A binder at this site had to cover exposed aliphatic and aromatic side chains, spread over several helices, while accommodating the acidic and basic groups among them. The target was the UPF0178 protein BA_3063/GBAA_3063/BAS2849, and the starting design was a helical minibinder of 74 residues. All structures and binding outcomes were computed, and none was measured.

Target sequence: MKIYVDADACPVKDVIIFEATKAEIPVILVTSFSHYSNAEQPKGVETIYVDSGADAADYRIMQLAQKEDLIVTQDYGLASLALAKGCIVLHHKGYKYTNENIEQLLQTRYLSAMVRKSGKRTKGPKPFTAEDKEKFRALFKSMIAL

Starting binder sequence: DEAMEAIRELLRLIVKLLLEPDIPEEKKRKQVRKYLRIIFTVLFMYLDEENGGGEDFEDFDEDDFFEFLRRDRQ

This is the structural model for those sequences.
């Protein structure tokens, strides 16, 4: 198992690195050059830089990932491709993408892009919370269990 | 505009899926069917001004969506 992270917008990289290094599972962070960092990474963590572009990280991850590898992404398109390849796919807010929920997620993503907002609920992206991080930690540990 | 962009993205996903060497044919067929359902829904909404069900769509929140899915499975 290897872990691929769509790292540009991932707020749980520290959790992934800590738990995966403890489990001796390789981590590949895929990020754009606009987020270049000279920070050193632990042994077993590699960073792959790609050009800034909507598809560059997706393409690279799909090129490298194999069946039963783990992918962390917020991108429903990448998630749907990775699920079809047989990967374990997680969202940073502690949710697992599944073959059952992916179609609904894709529908909501693309249909909402077409239509004006309507008020079943208050608007606004929710900030990423410590509770979200702990939900991700628990899920991630269960997916990489010893 | 928005409809066309959604269709472009979904078509790109179909192409990426079909070109993947390591995805079994059965899984490719199942996933293409899912993408096509969404493409046709987008097209019908774009073409049908009177059936703009999108007025009922809310701003998307992933946490609420995953919570909704958990409830519906009971």
């Amino acid at each position: 198992m290897k872990i691929y992270v769509d790292a540009d917008a991932c707020p749980v990289k520290d959790v992934i690195i800590f738990e995966a290094t403890k489990a001796e599972i390789p981590v590949i962070l895929v990020t754009s050059f606009s987020h270049y960092s000279n920070a050193e990474q632990p042994k077993g963590v590699e960073t792959i830089y790609v050009d800034s572009g909507a598809d560059a990280a997706d393409y690279r991850i799909m090129q490298l990932a194999q069946k039963e590898d783990l992918i962390v992404t917020q991108d429903y398109g990448l998630a749907s491709l990775a699920l079809a390849k047989g990967c374990i796919v997680l969202h940073h807010k502690g949710y697992k993408y599944t073959n059952e929920n992916i179609e609904q997620l894709l529908q909501t993503r693309y249909l909402s892009a077409m239509v004006r907002k309507s008020g079943k609920r208050t608007k606004g992206p929710k900030p990423f919370t410590a509770e979200d991080k702990e939900k991700f930690r628990a899920l991630f540990k269960s997916m990489i269990a010893l | 505009d928005e409809a066309m962009e959604a269709i472009r993205e979904l078509l790109r996903l179909i192409v990426k899926l079909l070109l993947e060497p390591d995805i079994p044919e059965e899984k490719k067929r199942k996933q293409v069917r899912k993408y096509l359902r969404i493409i046709f829904t987008v097209l019908f909404m774009y073409l049908d001004e009177e059936n703009g069900g999108g007025e009922d769509f809310e701003d998307f929140d992933e946490d609420d969506f995953f919570e909704f899915l958990r409830r519906d499975r009971q």

In the starting model, binder helix 1 lay against target L81 and Y110, helix 2 against target L106, L111 and M114, and helix 4 against target Y95 and L105. A script chose the substitutions and applied them to the best design so far, termed the baseline. Substitutions always refer to the binder.

## Variant 1

According to the prediction, A6W+K16H+I38V+E58W bound the target far worse than the baseline. Binder A6 had rested on target Y110, K16 had formed a salt bridge with target D55, and I38 had met target L106 and Q107. Tryptophan may have been too bulky at position 6, but the variant could not be placed reliably and no single cause was isolated.

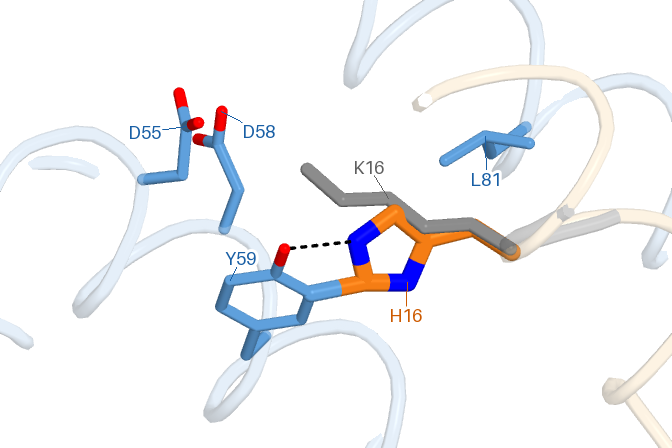
K16H near target D55, D58, Y59 and L81, with the old side chain gray, the new one orange and target residues blue. Each close-up shows one of several predicted models, with close polar atoms joined by dashes; the text goes by what most predictions agree on, which may be fewer bonds.

## Variant 2

What E9M+E20L+K27L+D56Y did to predicted binding was weaken it greatly. Binder E9 and E20 had formed salt bridges with target R109 and K85, respectively, which neither methionine nor leucine could supply. Losing both without compensation may have contributed, although no dependable model of the complex emerged.

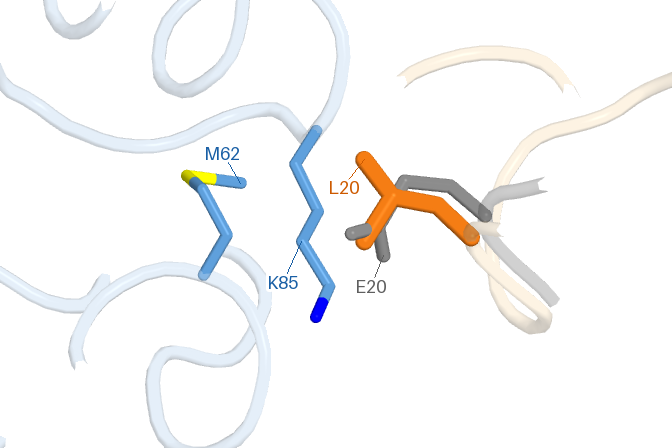
E20L beside target M62 and K85.

## Variant 3

The computed verdict on E2I+L10H+F57L was a probable large loss in affinity. Binder L10 had packed against target Y110, and F57 against target L111 and V115. A polar histidine and a smaller leucine could have eroded these nonpolar contacts, but the variant's position on the target was unresolved.

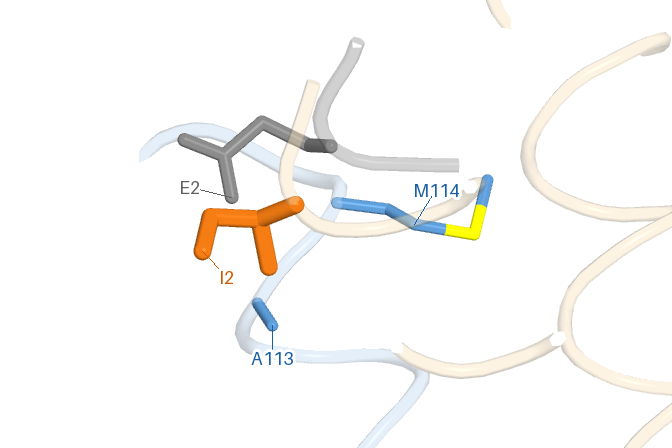
E2I near target A113 and M114, with the variant superposed on the earlier design's pose.

## Variant 4

It seemed from the model that E2D+Q31W+F57I+F66W bound less strongly than the baseline. Binder W31 reached target S80, L83, A84 and I102, while W66 added target H91, Y97 and L105 to the existing contact with Y95. Binder I57 kept target V115 but lost L111. That loss, or the cost of fitting two indole rings, may have outweighed the wider contact.

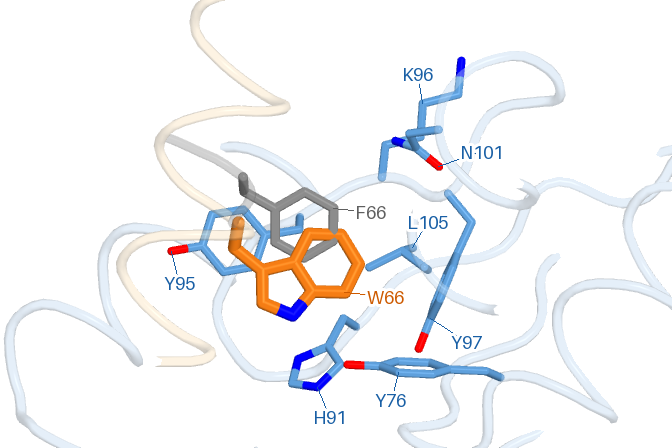
F66W among target Y76, H91, Y95, Y97 and L105.

## Variant 5

After L10Y+G54L+D64E, the binder was predicted to hold the target far more loosely than the baseline did, with no well-defined arrangement. Of the replaced residues, only L10 had made a steady contact, with target Y110. Tyrosine may have crowded that spot, although removing a loop glycine could also have strained the binder.

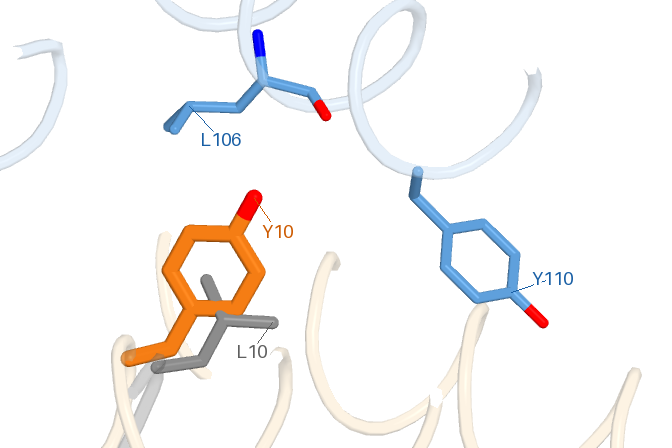
L10Y beside target L106 and Y110.

## Variant 6

According to the prediction, R70A bound about as well as the baseline. Neither arginine nor alanine at this helix 4 position engaged the target consistently, which fitted the outcome. The substitution was not kept.

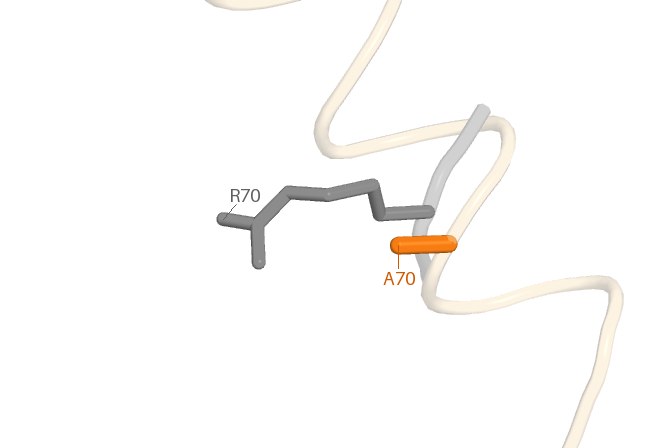
R70A, with no target residue close enough to be drawn.

## Variant 7

The predicted effect of L17W+Q31Y+D59Q+D63I was to weaken binding sharply. Binder L17 had lain against target L81, and D63 had paired with target K93. Added bulk at the first site and lost charge at the second were plausible causes, but the modelled complex was too uncertain to distinguish them.

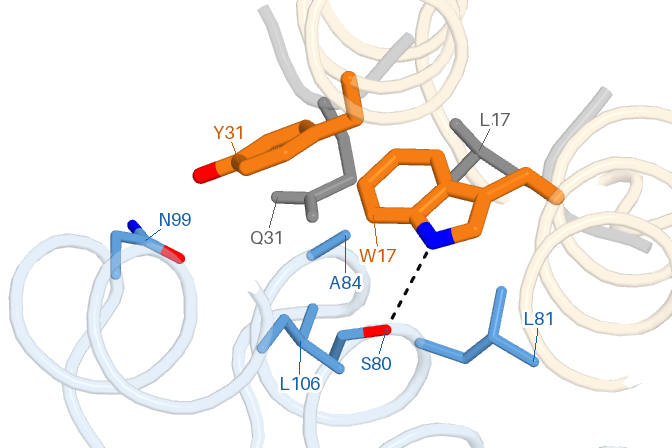
L17W and Q31Y near target S80, L81, A84, N99 and L106.

## Variant 8

For E55D, the calculation indicated probably no real difference in affinity. The substitution shortened a side chain in binder helix 3 while preserving its charge, and neither form had a stable partner on the target. The baseline was retained.

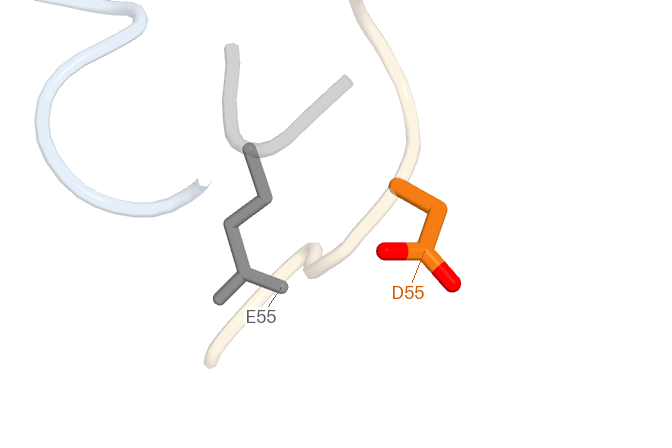
E55D, with the old binder superposed on the new pose and no target residue near enough to show.

## Variant 9

P24M+D59Y+D61Y appeared in the prediction to bind far less strongly than the baseline, and it yielded no trustworthy placement. Binder D61 had formed a salt bridge with target K126, and D59 had grazed target R121 and K123. Removing two acids beside this basic loop may have been costly, as may losing the backbone restraint of binder P24.

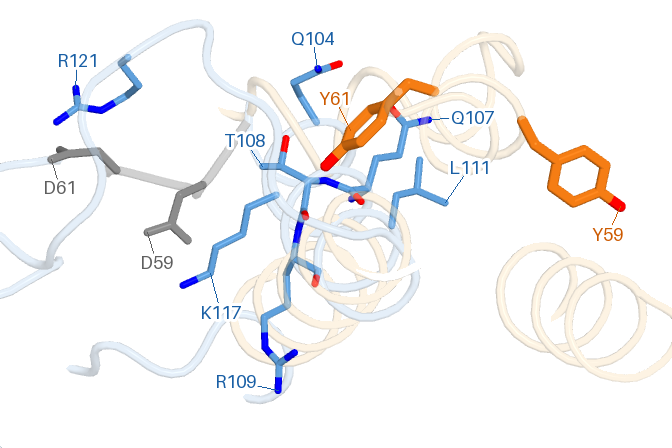
D59Y and D61Y with target T108, R109, L111, K117 and R121, the variant superposed on the earlier design's pose.

## Variant 10

After E2D, the binder was expected to hold on about as tightly as the baseline, which stayed in place. Binder E2 had only brushed target A113 and M114, whereas D2 settled against target A113. This neutral result suggested that the loss in variant 4 arose from its other substitutions.

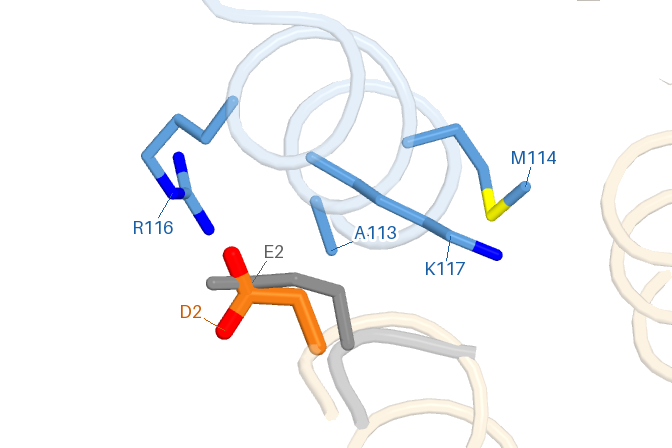
E2D near target A113, M114, R116 and K117.

## Variant 11

According to the prediction, I38V bound better than the baseline, and it was carried forward. Valine, one carbon smaller, kept the contacts of helix 2 with target L106 and Q107. Elsewhere, binder Q31 and D63 gained hydrogen bonds to the backbone of target S80 and K126, respectively, and binder E2 met target M114, while binder E9 lost its salt bridge to target R109.

The smaller side chain may have let the surrounding surfaces seat more closely. I38V had also been present in variant 1, where its companions presumably masked the benefit.

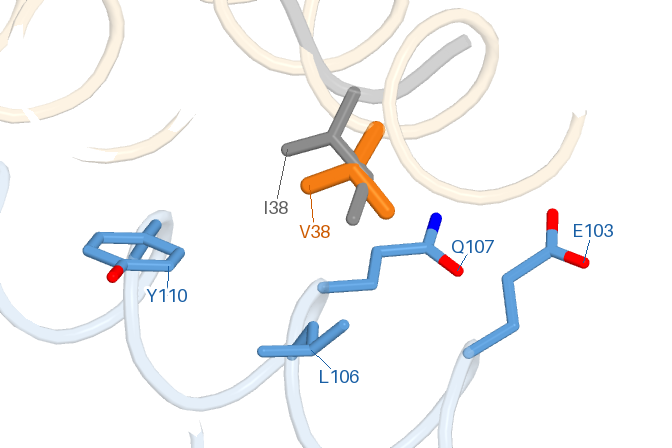
I38V among target E103, L106, Q107 and Y110.

## Variant 12

What D59V did to predicted binding was leave it essentially as it was. Binder D59 had made only glancing contact with target K120 and R121, whereas valine packed against target V115 and T122. The added packing brought no evident benefit, and the substitution was not adopted.

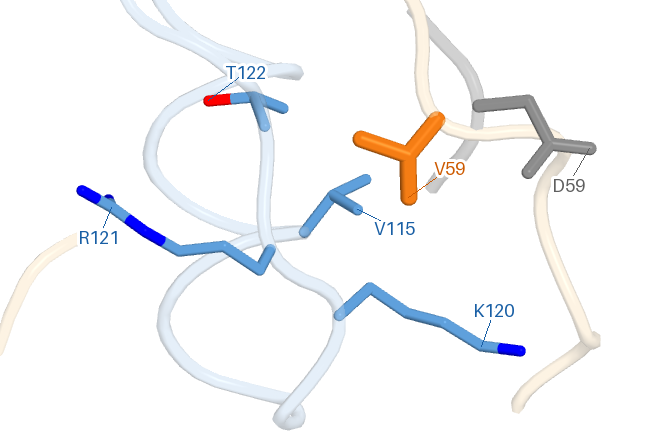
D59V near target V115, K120, R121 and T122.

## Variant 13

The computed verdict on K16M+E20F+E49M was a probable gain in affinity, and this variant became the baseline. Binder M16 gave up the salt bridge to target D55 but lay along target D58, Y59 and L81. Binder F20 likewise lost the pairing with target K85 and covered target Y59, M62 and Q63, while M49 firmed up a marginal contact with target M114. Binder R12 gained a salt bridge to target D58, although E9 lost its hydrogen bond to target Y110 and approached the like charge of target D55.

Exposed salt bridges often contribute little because water competes for both partners, so covering nonpolar surface was plausibly the better exchange. The three contributions were not separated.

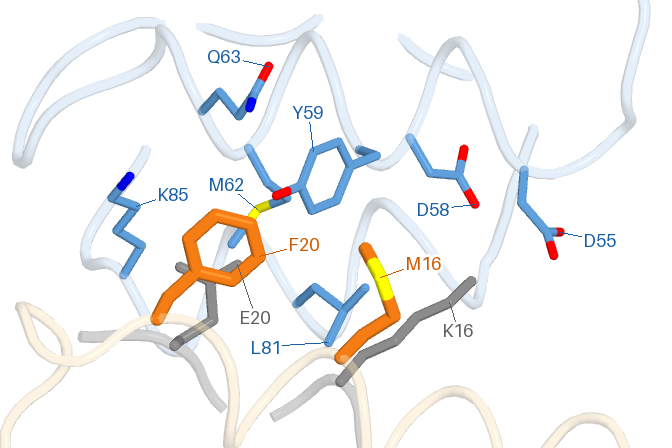
K16M and F20's parent substitution E20F against target D55, D58, Y59, M62, Q63, L81 and K85.

## Variant 14

It seemed from the prediction that L13H+L17V+D59T+R70M bound far less strongly than the baseline. Binder L13 and L17 had both covered target L81, and R70 had by this stage come to contact target G94, Y95 and the backbone of K93. A polar residue and a shorter one around target L81 could have undone the packing there, but no reliable structure was available to check this.

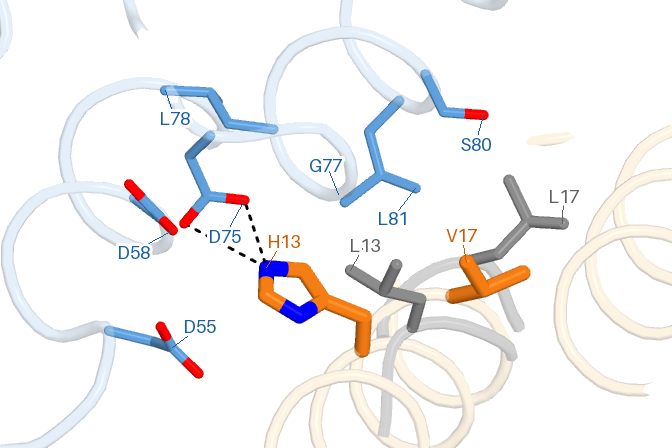
L13H and L17V near target D55, D58, G77, L78, S80 and L81.

## Variant 15

After E2W+I23F+D63Q+L69R, the predicted hold on the target was far looser than the baseline's, and the orientation was uncertain. Binder I23 had sat against target A84 and K85, D63 had paired with target K93, and L69 had touched target Y95, N101 and L105. Crowding, a lost salt bridge or a charge introduced on a largely nonpolar patch could each have contributed.

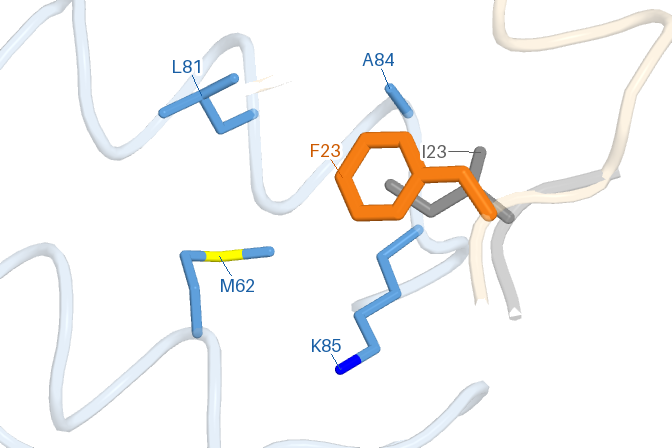
I23F beside target M62, L81, A84 and K85.

## Variant 16

According to the prediction, F65M bound much as the baseline did, and it was not kept. Methionine preserved the contact with target L105 and exchanged target Q104 for T108. Binder F60, L69 and R70 each lost an interaction without apparent penalty, suggesting some tolerance in this region.

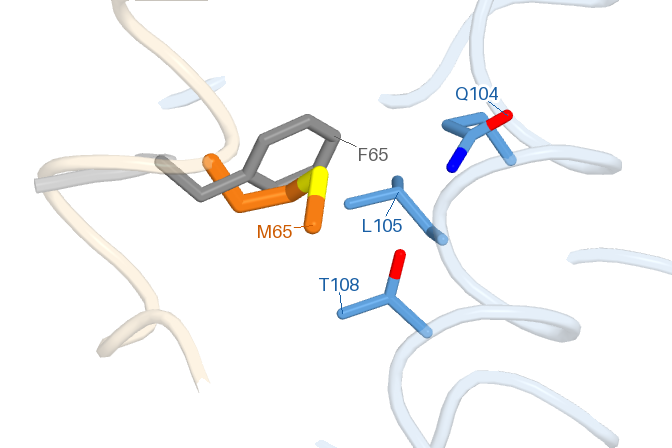
F65M near target Q104, L105 and T108.

## Variant 17

The effect of E9D+L11D+Q31T+F66E was to strengthen predicted binding, and all four substitutions entered the baseline. Binder F66 had packed against target Y76, H91, Y95 and L105. Its replacement, E66, formed hydrogen bonds with both tyrosines and a salt bridge with target K93, so a seemingly aromatic pocket also offered partners for a carboxylate.

Binder D9 restored the hydrogen bond to target Y110 and no longer lay close to target D55, probably easing repulsion. Binder T31 lost the hydrogen bond to the backbone of target S80, and D11, like the leucine before it, made no steady contact. Positions 9 and 66 offered the likeliest explanation, but neither was tested alone.

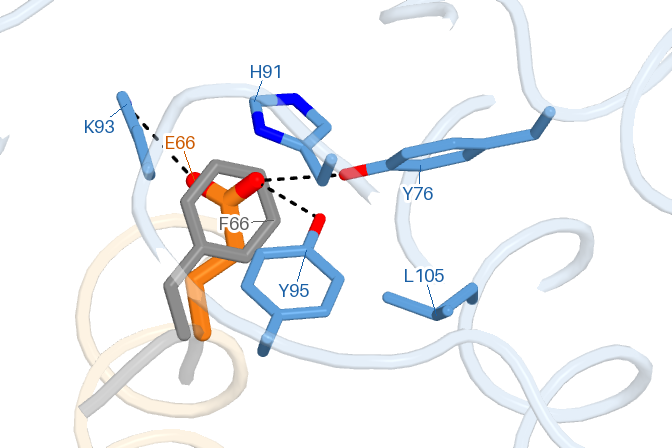
F66E among target Y76, H91, K93, Y95 and L105.

## Variant 18

For A6P+K34G+F65W, the calculation pointed to a probable loss in affinity. Binder G34 lost the lysine's hydrogen bond to the backbone of target N99 and scarcely reached target E103. Binder P6 added target M114, and W65 met target Y95, N101 and L105, but the binder shifted and A3, R37 and T41 lost packing contacts. Proline and glycine both tend to destabilize helices, which may have contributed alongside the larger ring.

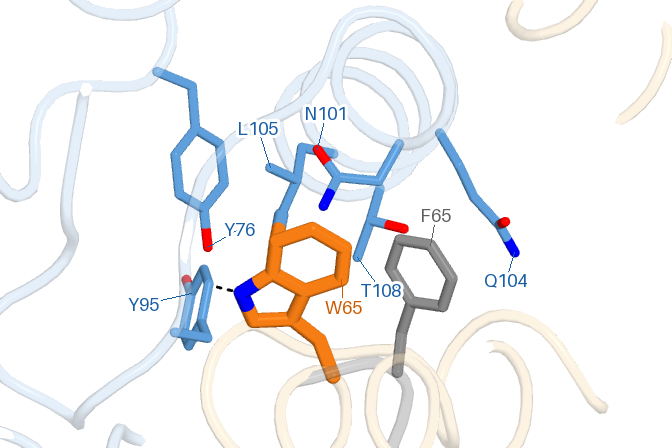
F65W near target Y76, Y95, N101, Q104, L105 and T108.

## The resulting design

The best design was variant 17, which carried E9D+L11D+K16M+E20F+Q31T+I38V+E49M+F66E and was predicted to bind far better than the starting design, with a confidently modelled interface.

Final binder sequence: DEAMEAIRDLDRLIVMLLLFPDIPEEKKRKTVRKYLRVIFTVLFMYLDMENGGGEDFEDFDEDDFEEFLRRDRQ

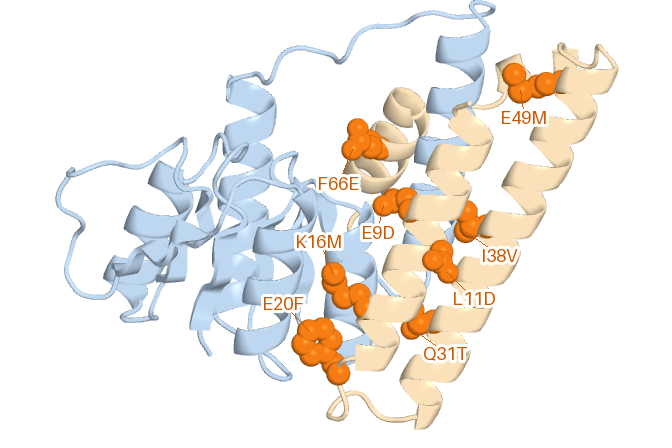
The final complex, with the target pale blue, the binder pale orange and side chains that differ from the start shown as orange spheres.

The predictions favored a nonpolar center of moderately sized side chains: binder A6 and L10 on target Y110, L13 and L17 on target L81, and V42, M45 and M49 on target M114. Valine was preferred to isoleucine at binder position 38, the only gain traced to a single substitution. The favored design also extended this surface with M16 and F20 over target Y59.

Around that center, the predictions favored polar groups with specific partners: binder D9 with target Y110, R12 with target D55 and D58, K34 with the backbone of target N99, Y35 with target S80, R37 with target E103, and E66 with target Y76, K93 and Y95.

They disfavored variants that put bulky or polar residues at binder positions 6, 10, 13 or 17, removed the acids at 61 or 63, or introduced proline and glycine into the helices, although all of these changes came in combinations. Additional contact alone did not reliably improve predicted binding, and matching each side chain's size and polarity to the facing surface appeared to matter more.